Design review of a minibinder against molybdopterin synthase

The starting design is a 64-residue minibinder that lays three helices against the catalytic subunit of molybdopterin synthase from Bacteroidota. All structures and binding outcomes here are computed predictions, not measurements.

Target: MGKHILVPGPINSSLIAEYLDRLSVNKSAGAHSVFLGQIRNDKIDDRTVEAIEYSAYDDMVEKEAARIKEIIKTAFSDVQDVVIIHSTGIVRSGELSLFVMVTAGHRDHATRACRQTLEMIKESYPVWKKELFDDDSHQWK

Starting design: NVERKRRKVDKMHRKVMKKLEKIPPEEGISYLKSIRDVAENSEGTISERLDKLYEKMEEVLKEI

Structure prediction before any mutation:
């Protein structure tokens, strides 16, 4: 099983299905919580977001992902796995840029741990993003 | 003018990213977070926000 921390372009459904197809192997898991981050077609000052371009370095993302996973597994004793996959490059509105899946023994921790993982990603994940607008302008976020 | 400022920010961004690649990743994470905090939270006109972002990136370049 390859490590898919960063993928070029949008996260496609076949990659997600690859992760879901393996779930039945783990008979001690009682719940999986999944979050899909999608690029919205927002209007900002009469400009429409058509894509986001993501920049990241593998070693920075690997370090931060490992830190987050360790904290989550320590905070929730029945969390067994934390999957974090983020896009790099251009992801258009409507496409997916983030896939998070937390596997736990029970649903309470699966959902709570997934939420905490997302908050930590929002706070410190080392991915820089550039919003691309329909008028060919851009904005760093 | 806004477009000139945007081009200056883009150039500075490339410089910062090249430098961040060469330092320990935990330091890079911290510097990138500080720059992104300015990009996400600064207020004012587009021109003023570009100035603040440029200044923050310039500060980071001097430290690394």
């Amino acid at each position: 099983m390859g490590k898919h921390i960063l993928v070029p372009g949008p996260i496609n459904s076949s990659l997600i299905a690859e992760y879901l197809d393996r779930l039945s192997v783990n008979k001690s898991a009682g719940a999986h919580s999944v979050f899909l981050g999608q690029i919205r077609n927002d209007k900002i000052d009469d400009r429409t977001v058509e894509a986001i371009e993501y920049s990241a370095y593998d070693d920075m993302v690997e370090k931060e992902a490992a830190r987050i996973k360790e904290i989550i597994k320590t905070a929730f004793s029945d969390v067994q796995d934390v999957v974090i996959i983020h896009s790099t490059g251009i992801v258009r509105s409507g496409e997916l840029s983030l896939f998070v899946m937390v596997t736990a023994g029970h649903r309470d921790h699966a959902t709570r741990a997934c939420r905490q993982t997302l908050e930590m990603i929002k706070e410190s994940y080392p991915v820089w993003k550039k919003e691309l607008f329909d008028d060919d302008s851009h904005q760093w976020k | 003018n806004v477009e000139r400022k945007r081009r200056k920010v883009d150039k500075m961004h490339r410089k910062v990213m090249k430098k961040l690649e060469k330092i320990p990743p935990e330091e890079g994470i911290s510097y990138l977070k500080s720059i992104r905090d300015v990009a996400e939270n600064s207020e004012g006109t587009i021109s003023e926000r570009l100035d603040k972002l440029y200044e923050k990136m310039e500060e980071v370049l001097k430290e690394i």

On helix 1, binder D10 hydrogen-bonds to target H138 and W140, while binder H13, M17 and E21 together cover the target aromatics W140, W128 and Y57. Helix 2 runs from target M60 and K63, over the loop around target P126, to target K141. Helix 3 reaches target Q139, W140 and W128. Each mutant is made from the incumbent, the best design so far, and compared with it.

R6F/R36L/E40Y sends predicted binding sharply down. Binder R6 and R36 had hydrogen-bonded to the target backbone at H138 and V127, while E40 only grazed target K141. Hydrophobic side chains cannot replace those bonds, a plausible cause, but the mutant has no reliable pose to inspect.

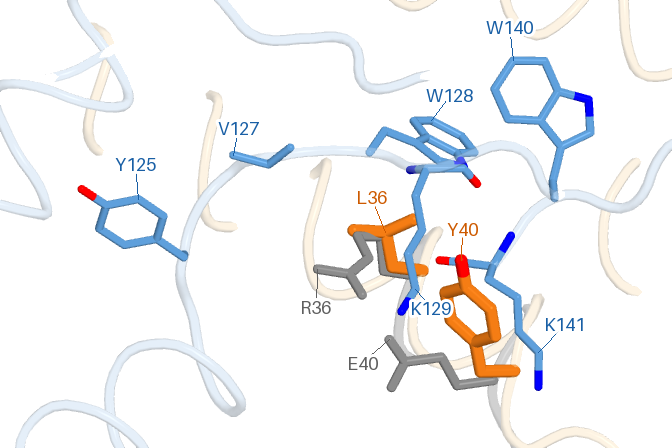
R36L and E40Y overlaid on the earlier pose near target V127, W128 and K141, with old side chains gray, new ones orange and target residues blue. Dashes in these pictures mark polar contacts in a single prediction; a bond that most other predictions lack is treated as absent in the text.

Mutant R6S/D10L/I35L has far lower predicted affinity and no dependable placement. It alters two contacts with target H138 and one with target W128. Leucine cannot form the hydrogen bonds of binder D10, though the three mutations cannot be judged separately.

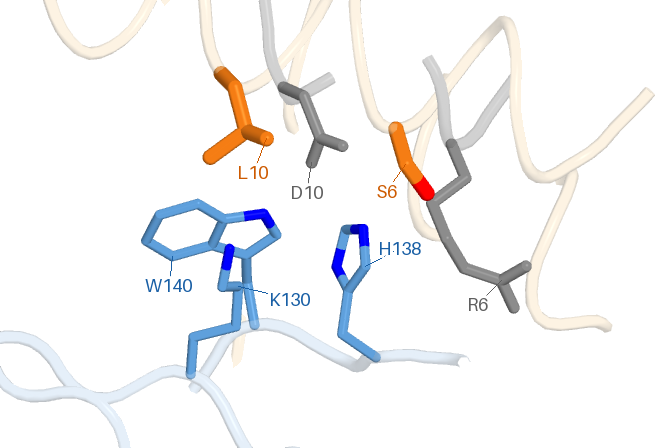
R6S and D10L beside target K130, H138 and W140.

Once L32Y is made, the binder is expected to grip more tightly. The helix 2 leucine rested against target M60, P126 and W128. Tyrosine lies along target Y125 through W128 and hydrogen-bonds to the backbone of Y125 and V127, so it probably suits this loop by combining a flat ring with a polar tip. Binder R36 also gains bonds to the backbone of target K122 and E123, while binder M57 leaves target W128. L32Y becomes the incumbent.

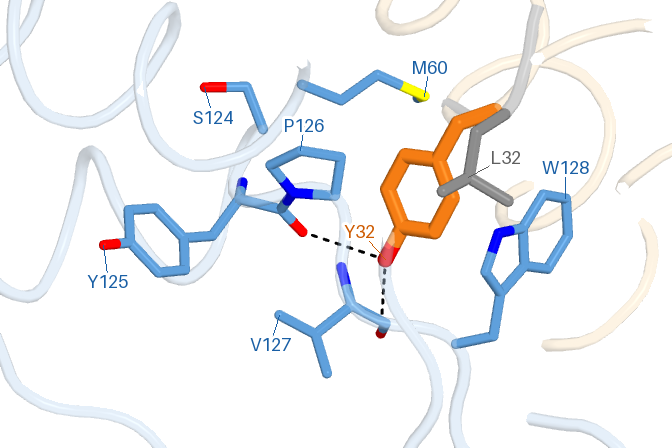
L32Y with target M60 and the stretch from S124 to W128.

With E21Q, predicted affinity worsens greatly. The helix 1 glutamate leaned on target Y57, whereas glutamine bonds to the backbone of target Y125 and V127 in a different pose. A small chemical change apparently steers the binder into a poorer arrangement.

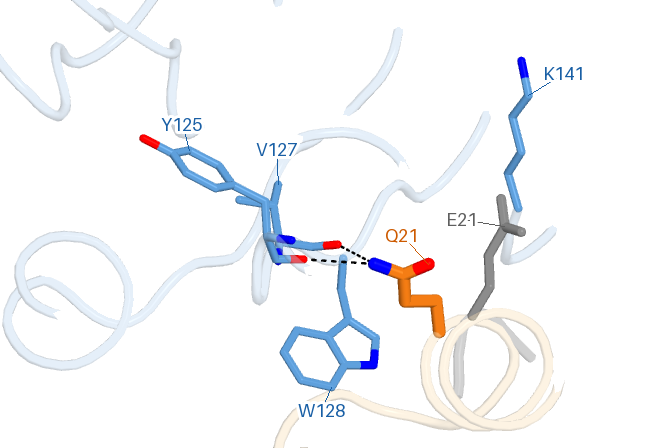
E21Q near target Y125, V127 and W128, with the old binder overlaid on the new pose.

For modelled binding, D10W is very harmful. No convincing pose remains, probably because a bulky indole cannot reproduce the small carboxylate's hydrogen bonds to target H138 and W140.

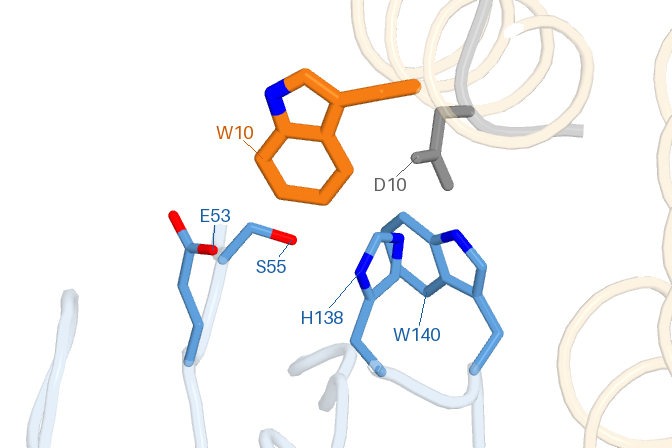
D10W among target E53, S55, H138 and W140.

R36K brings predicted binding far below the incumbent's. From helix 2, arginine bonded to the backbone of both target K122 and E123, but lysine reaches only K122. The salt bridge from binder K33 to target E123 and the bond from binder R49 to target Q139 also go. Arginine's forked head seems better able to span neighboring carbonyls.

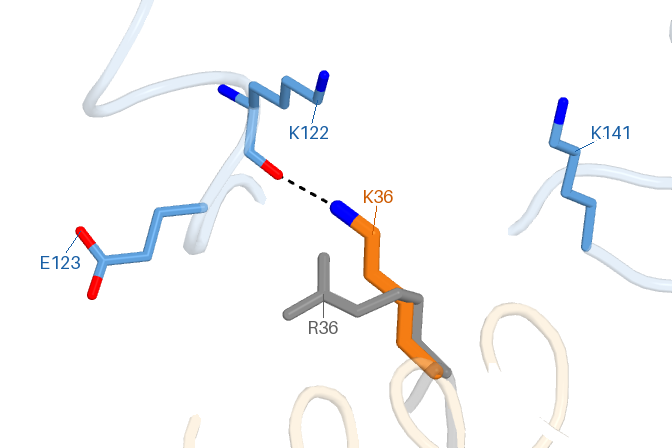
R36K with target K122, E123 and K141.

Mutant M17K/E21Q/I46R shows much lower computed affinity. Binder position 17 leaves target Y57 and W128, and position 46 leaves target D45 without finding a steady partner. Binder Q21 again moves to the backbone of target Y125 and V127, and helix 1 loses contacts with target H138. The resemblance to E21Q alone makes that mutation the main suspect.

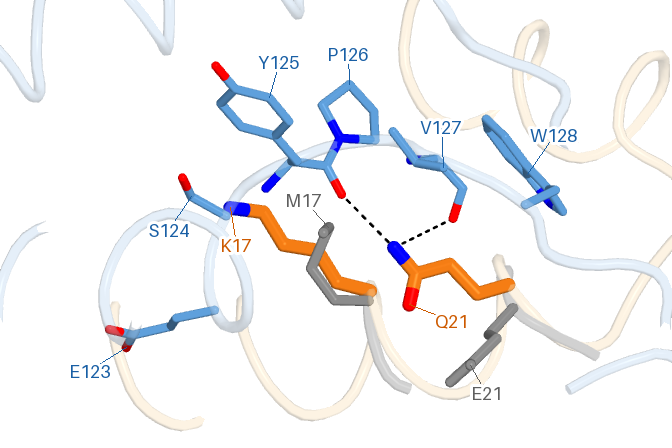
M17K and E21Q along target E123 to W128, with the old binder overlaid on the new pose.

Once D10Q is made, the predicted hold is far looser and the pose uncertain. Glutamine can hydrogen-bond, but it is longer than aspartate and neutral, which suggests that polarity alone does not satisfy target H138 and W140.

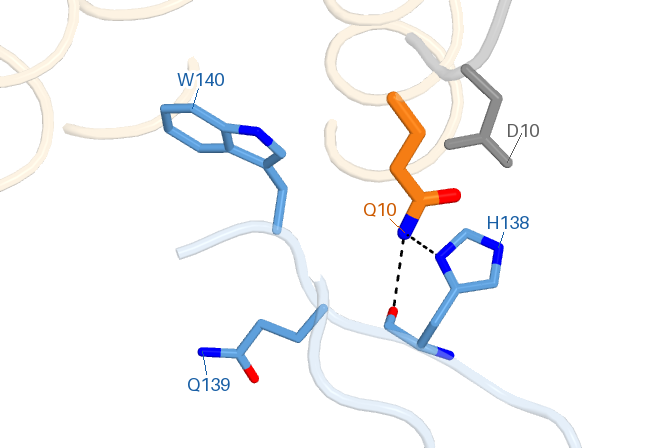
D10Q beside target H138, Q139 and W140.

With R6L/E21R/G28N, modelled affinity falls steeply. Binder R6 had touched target H138, E21 target Y57, and G28, only faintly, target M60. Without a trustworthy pose, the contacts cannot say which change matters.

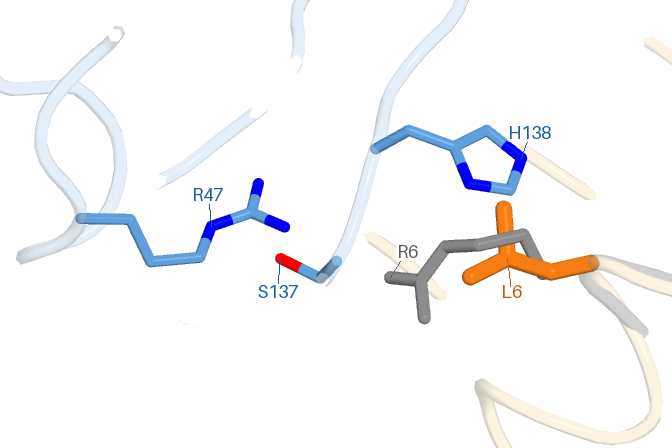
R6L overlaid on the earlier pose near target R47, S137 and H138.

I46K is harmful to predicted binding. The helix 3 isoleucine sat against target D45, but lysine ends up near the positively charged target R47. Binder R49 also loses its salt bridge to target D45 and its bond to target Q139. Repulsion may be unsettling this edge of the interface.

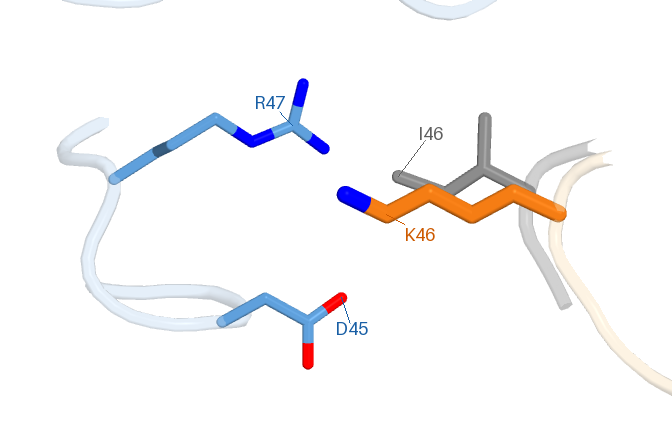
I46K with target D45 and R47.

D10N/A39F/E40L drives computed binding far down and leaves no settled pose. It neutralizes the partner of target H138 and W140, enlarges the residue against target K141, and removes an acid that brushed target K122. Earlier results at binder position 10 cast suspicion on D10N, though it is not isolated here.

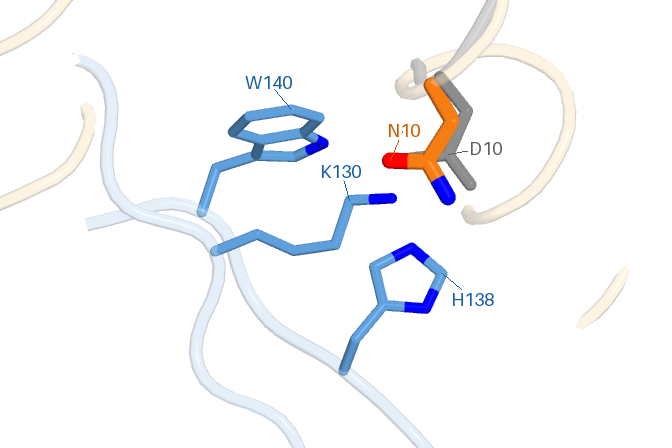
D10N overlaid on the earlier pose near target K130, H138 and W140.

Mutant P25I/A39L/R49H has much lower expected affinity and cannot be placed reliably. Binder P25 had nestled against target D59, M60 and K63, A39 against target K141, and R49 had bonded to target D45 and Q139. Altered shape on helix 2 or lost reach and charge on helix 3 could be responsible.

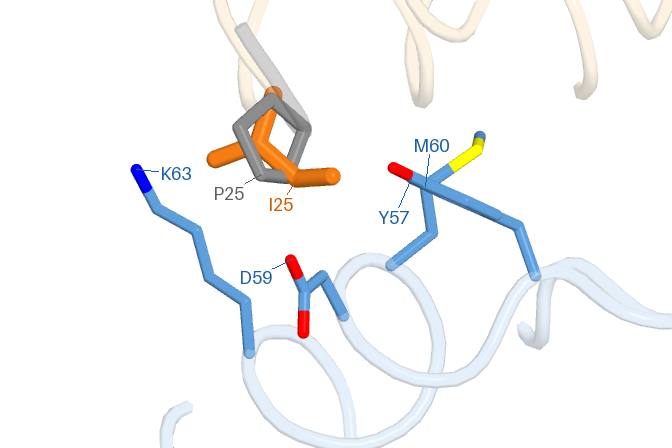
P25I among target Y57, D59, M60 and K63.

Once A39I is made, the binder is predicted to hold about as tightly as the incumbent. Isoleucine keeps the helix 2 contact with target K141 and adds target W140, but binder K33 and R49 lose their salt bridges. Gains and losses may cancel, and the mutation is not kept.

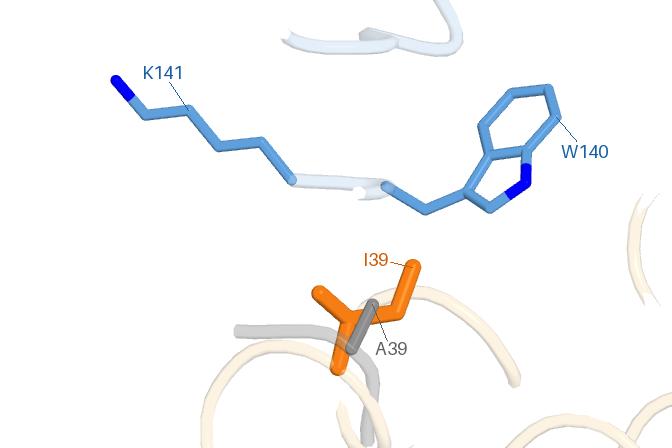
A39I beside target W140 and K141.

With K33N, predicted affinity drops heavily and no clear pose emerges. The helix 2 lysine paired with target E123 and lay against target S124. A39I lost that salt bridge without evident cost, so asparagine's shorter reach or weaker helix preference may contribute.

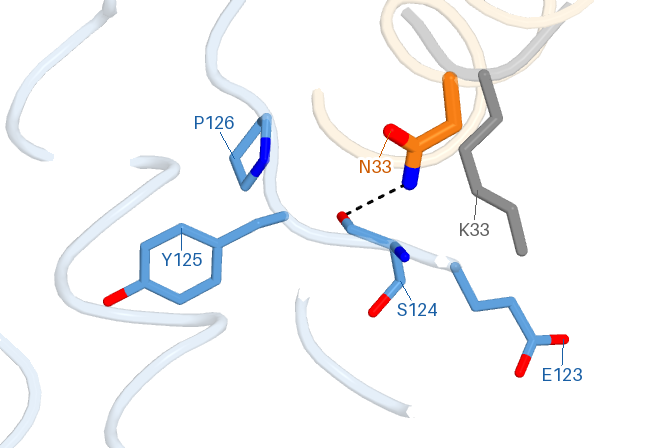
K33N near target E123, S124, Y125 and P126.

For computed binding, M17L/I29K/R49K is very damaging, leaving the pose unresolved. Binder I29 had fitted among target M60, K63, E64 and P126, where burying a charge could be costly. The other mutations change the partners of target Y57, W128, D45 and Q139, so the blame may be shared.

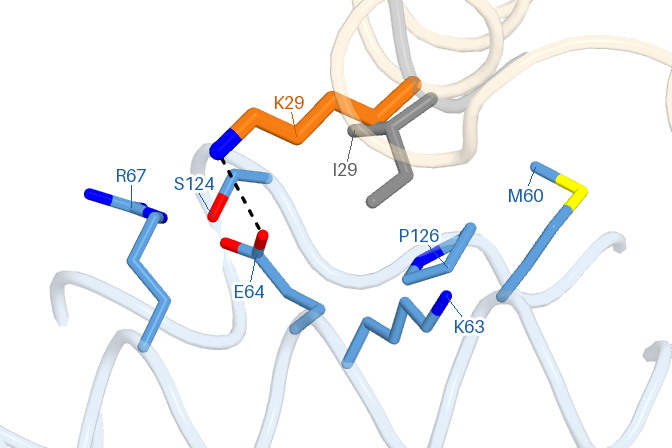
I29K among target M60, K63, E64 and P126.

E21R/E26R/L53F takes predicted binding down. Binder R21 stays on target Y57 and adds a backbone hydrogen bond, and binder F53 still meets target W140. Binder position 26 trades contact with target K63 for a salt bridge to target E64, but sits near target R67, whose like charge may offset the gain.

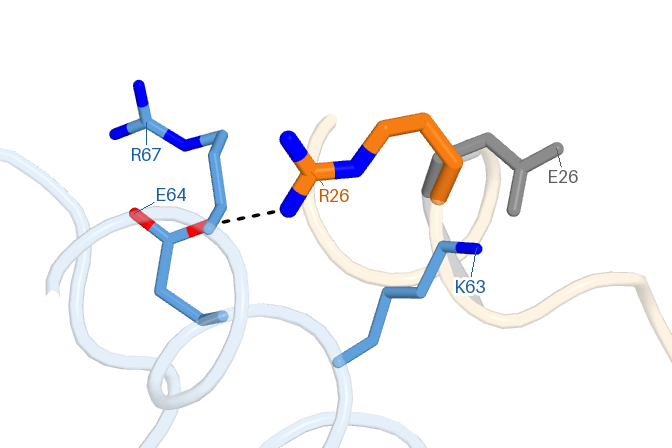
E26R with target K63, E64 and R67.

Mutant H13M/M17K/I46R has higher predicted affinity and becomes the incumbent. Binder M13 covers target W128 and W140 as histidine did. Binder K17 keeps methionine's contacts with target Y57 and W128 and adds a hydrogen bond to target S55, while binder L20 now reaches target W128. Binder position 46 shifts from target D45 to target R47 despite the like charge, and binder R6 loses its bond to target H138. Better coverage of the aromatics may explain the gain, but no mutation can be credited alone.

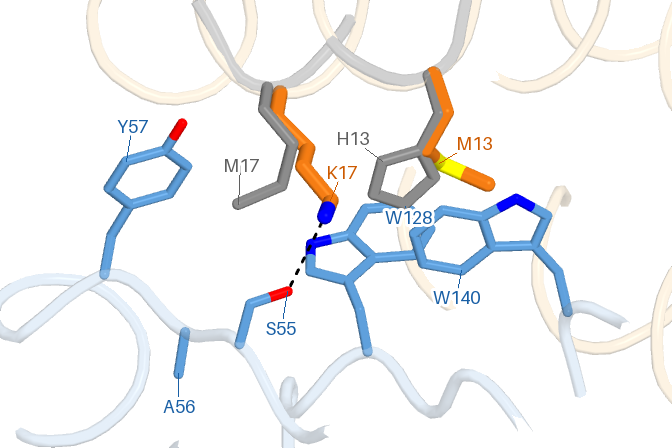
M17K and H13M with target S55, Y57, W128 and W140.

The best design overall carries H13M/M17K/L32Y/I46R. It is predicted to bind far better than the start, with a confidently modelled interface.

Final design: NVERKRRKVDKMMRKVKKKLEKIPPEEGISYYKSIRDVAENSEGTRSERLDKLYEKMEEVLKEI

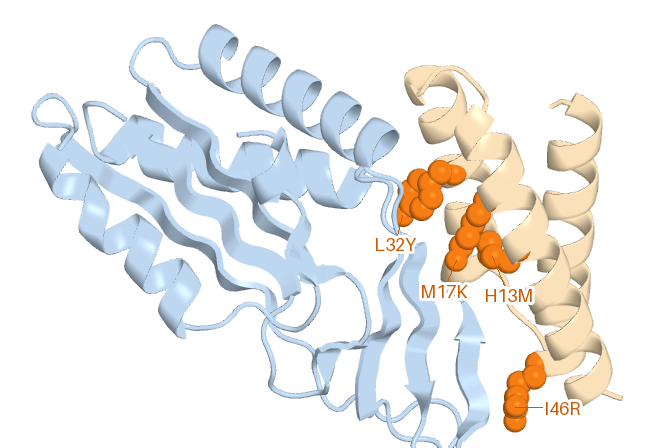
The final complex, with the target pale blue, the binder pale orange and side chains that differ from the start as orange spheres.

The predictions favor a binder that covers target Y57, W128 and W140 and hydrogen-bonds to the target backbone between K122 and V127. On the binder, the clearest preferences are tyrosine at 32 for packing and backbone bonds, arginine at 36 to span two backbone sites, aspartate at 10 for target H138 and W140, and lysine at 33. Methionine at 13, lysine at 17 and arginine at 46 are supported only as a set. Nonpolar P25 and I29 look worth keeping, though both were changed only in combinations, and position 39 accepts isoleucine without benefit.

The predictions argue against glutamine at binder position 21, lysine at 46, and replacing D10, K33 or R36. Even conservative swaps such as E21Q and R36K carry a large predicted cost against this target.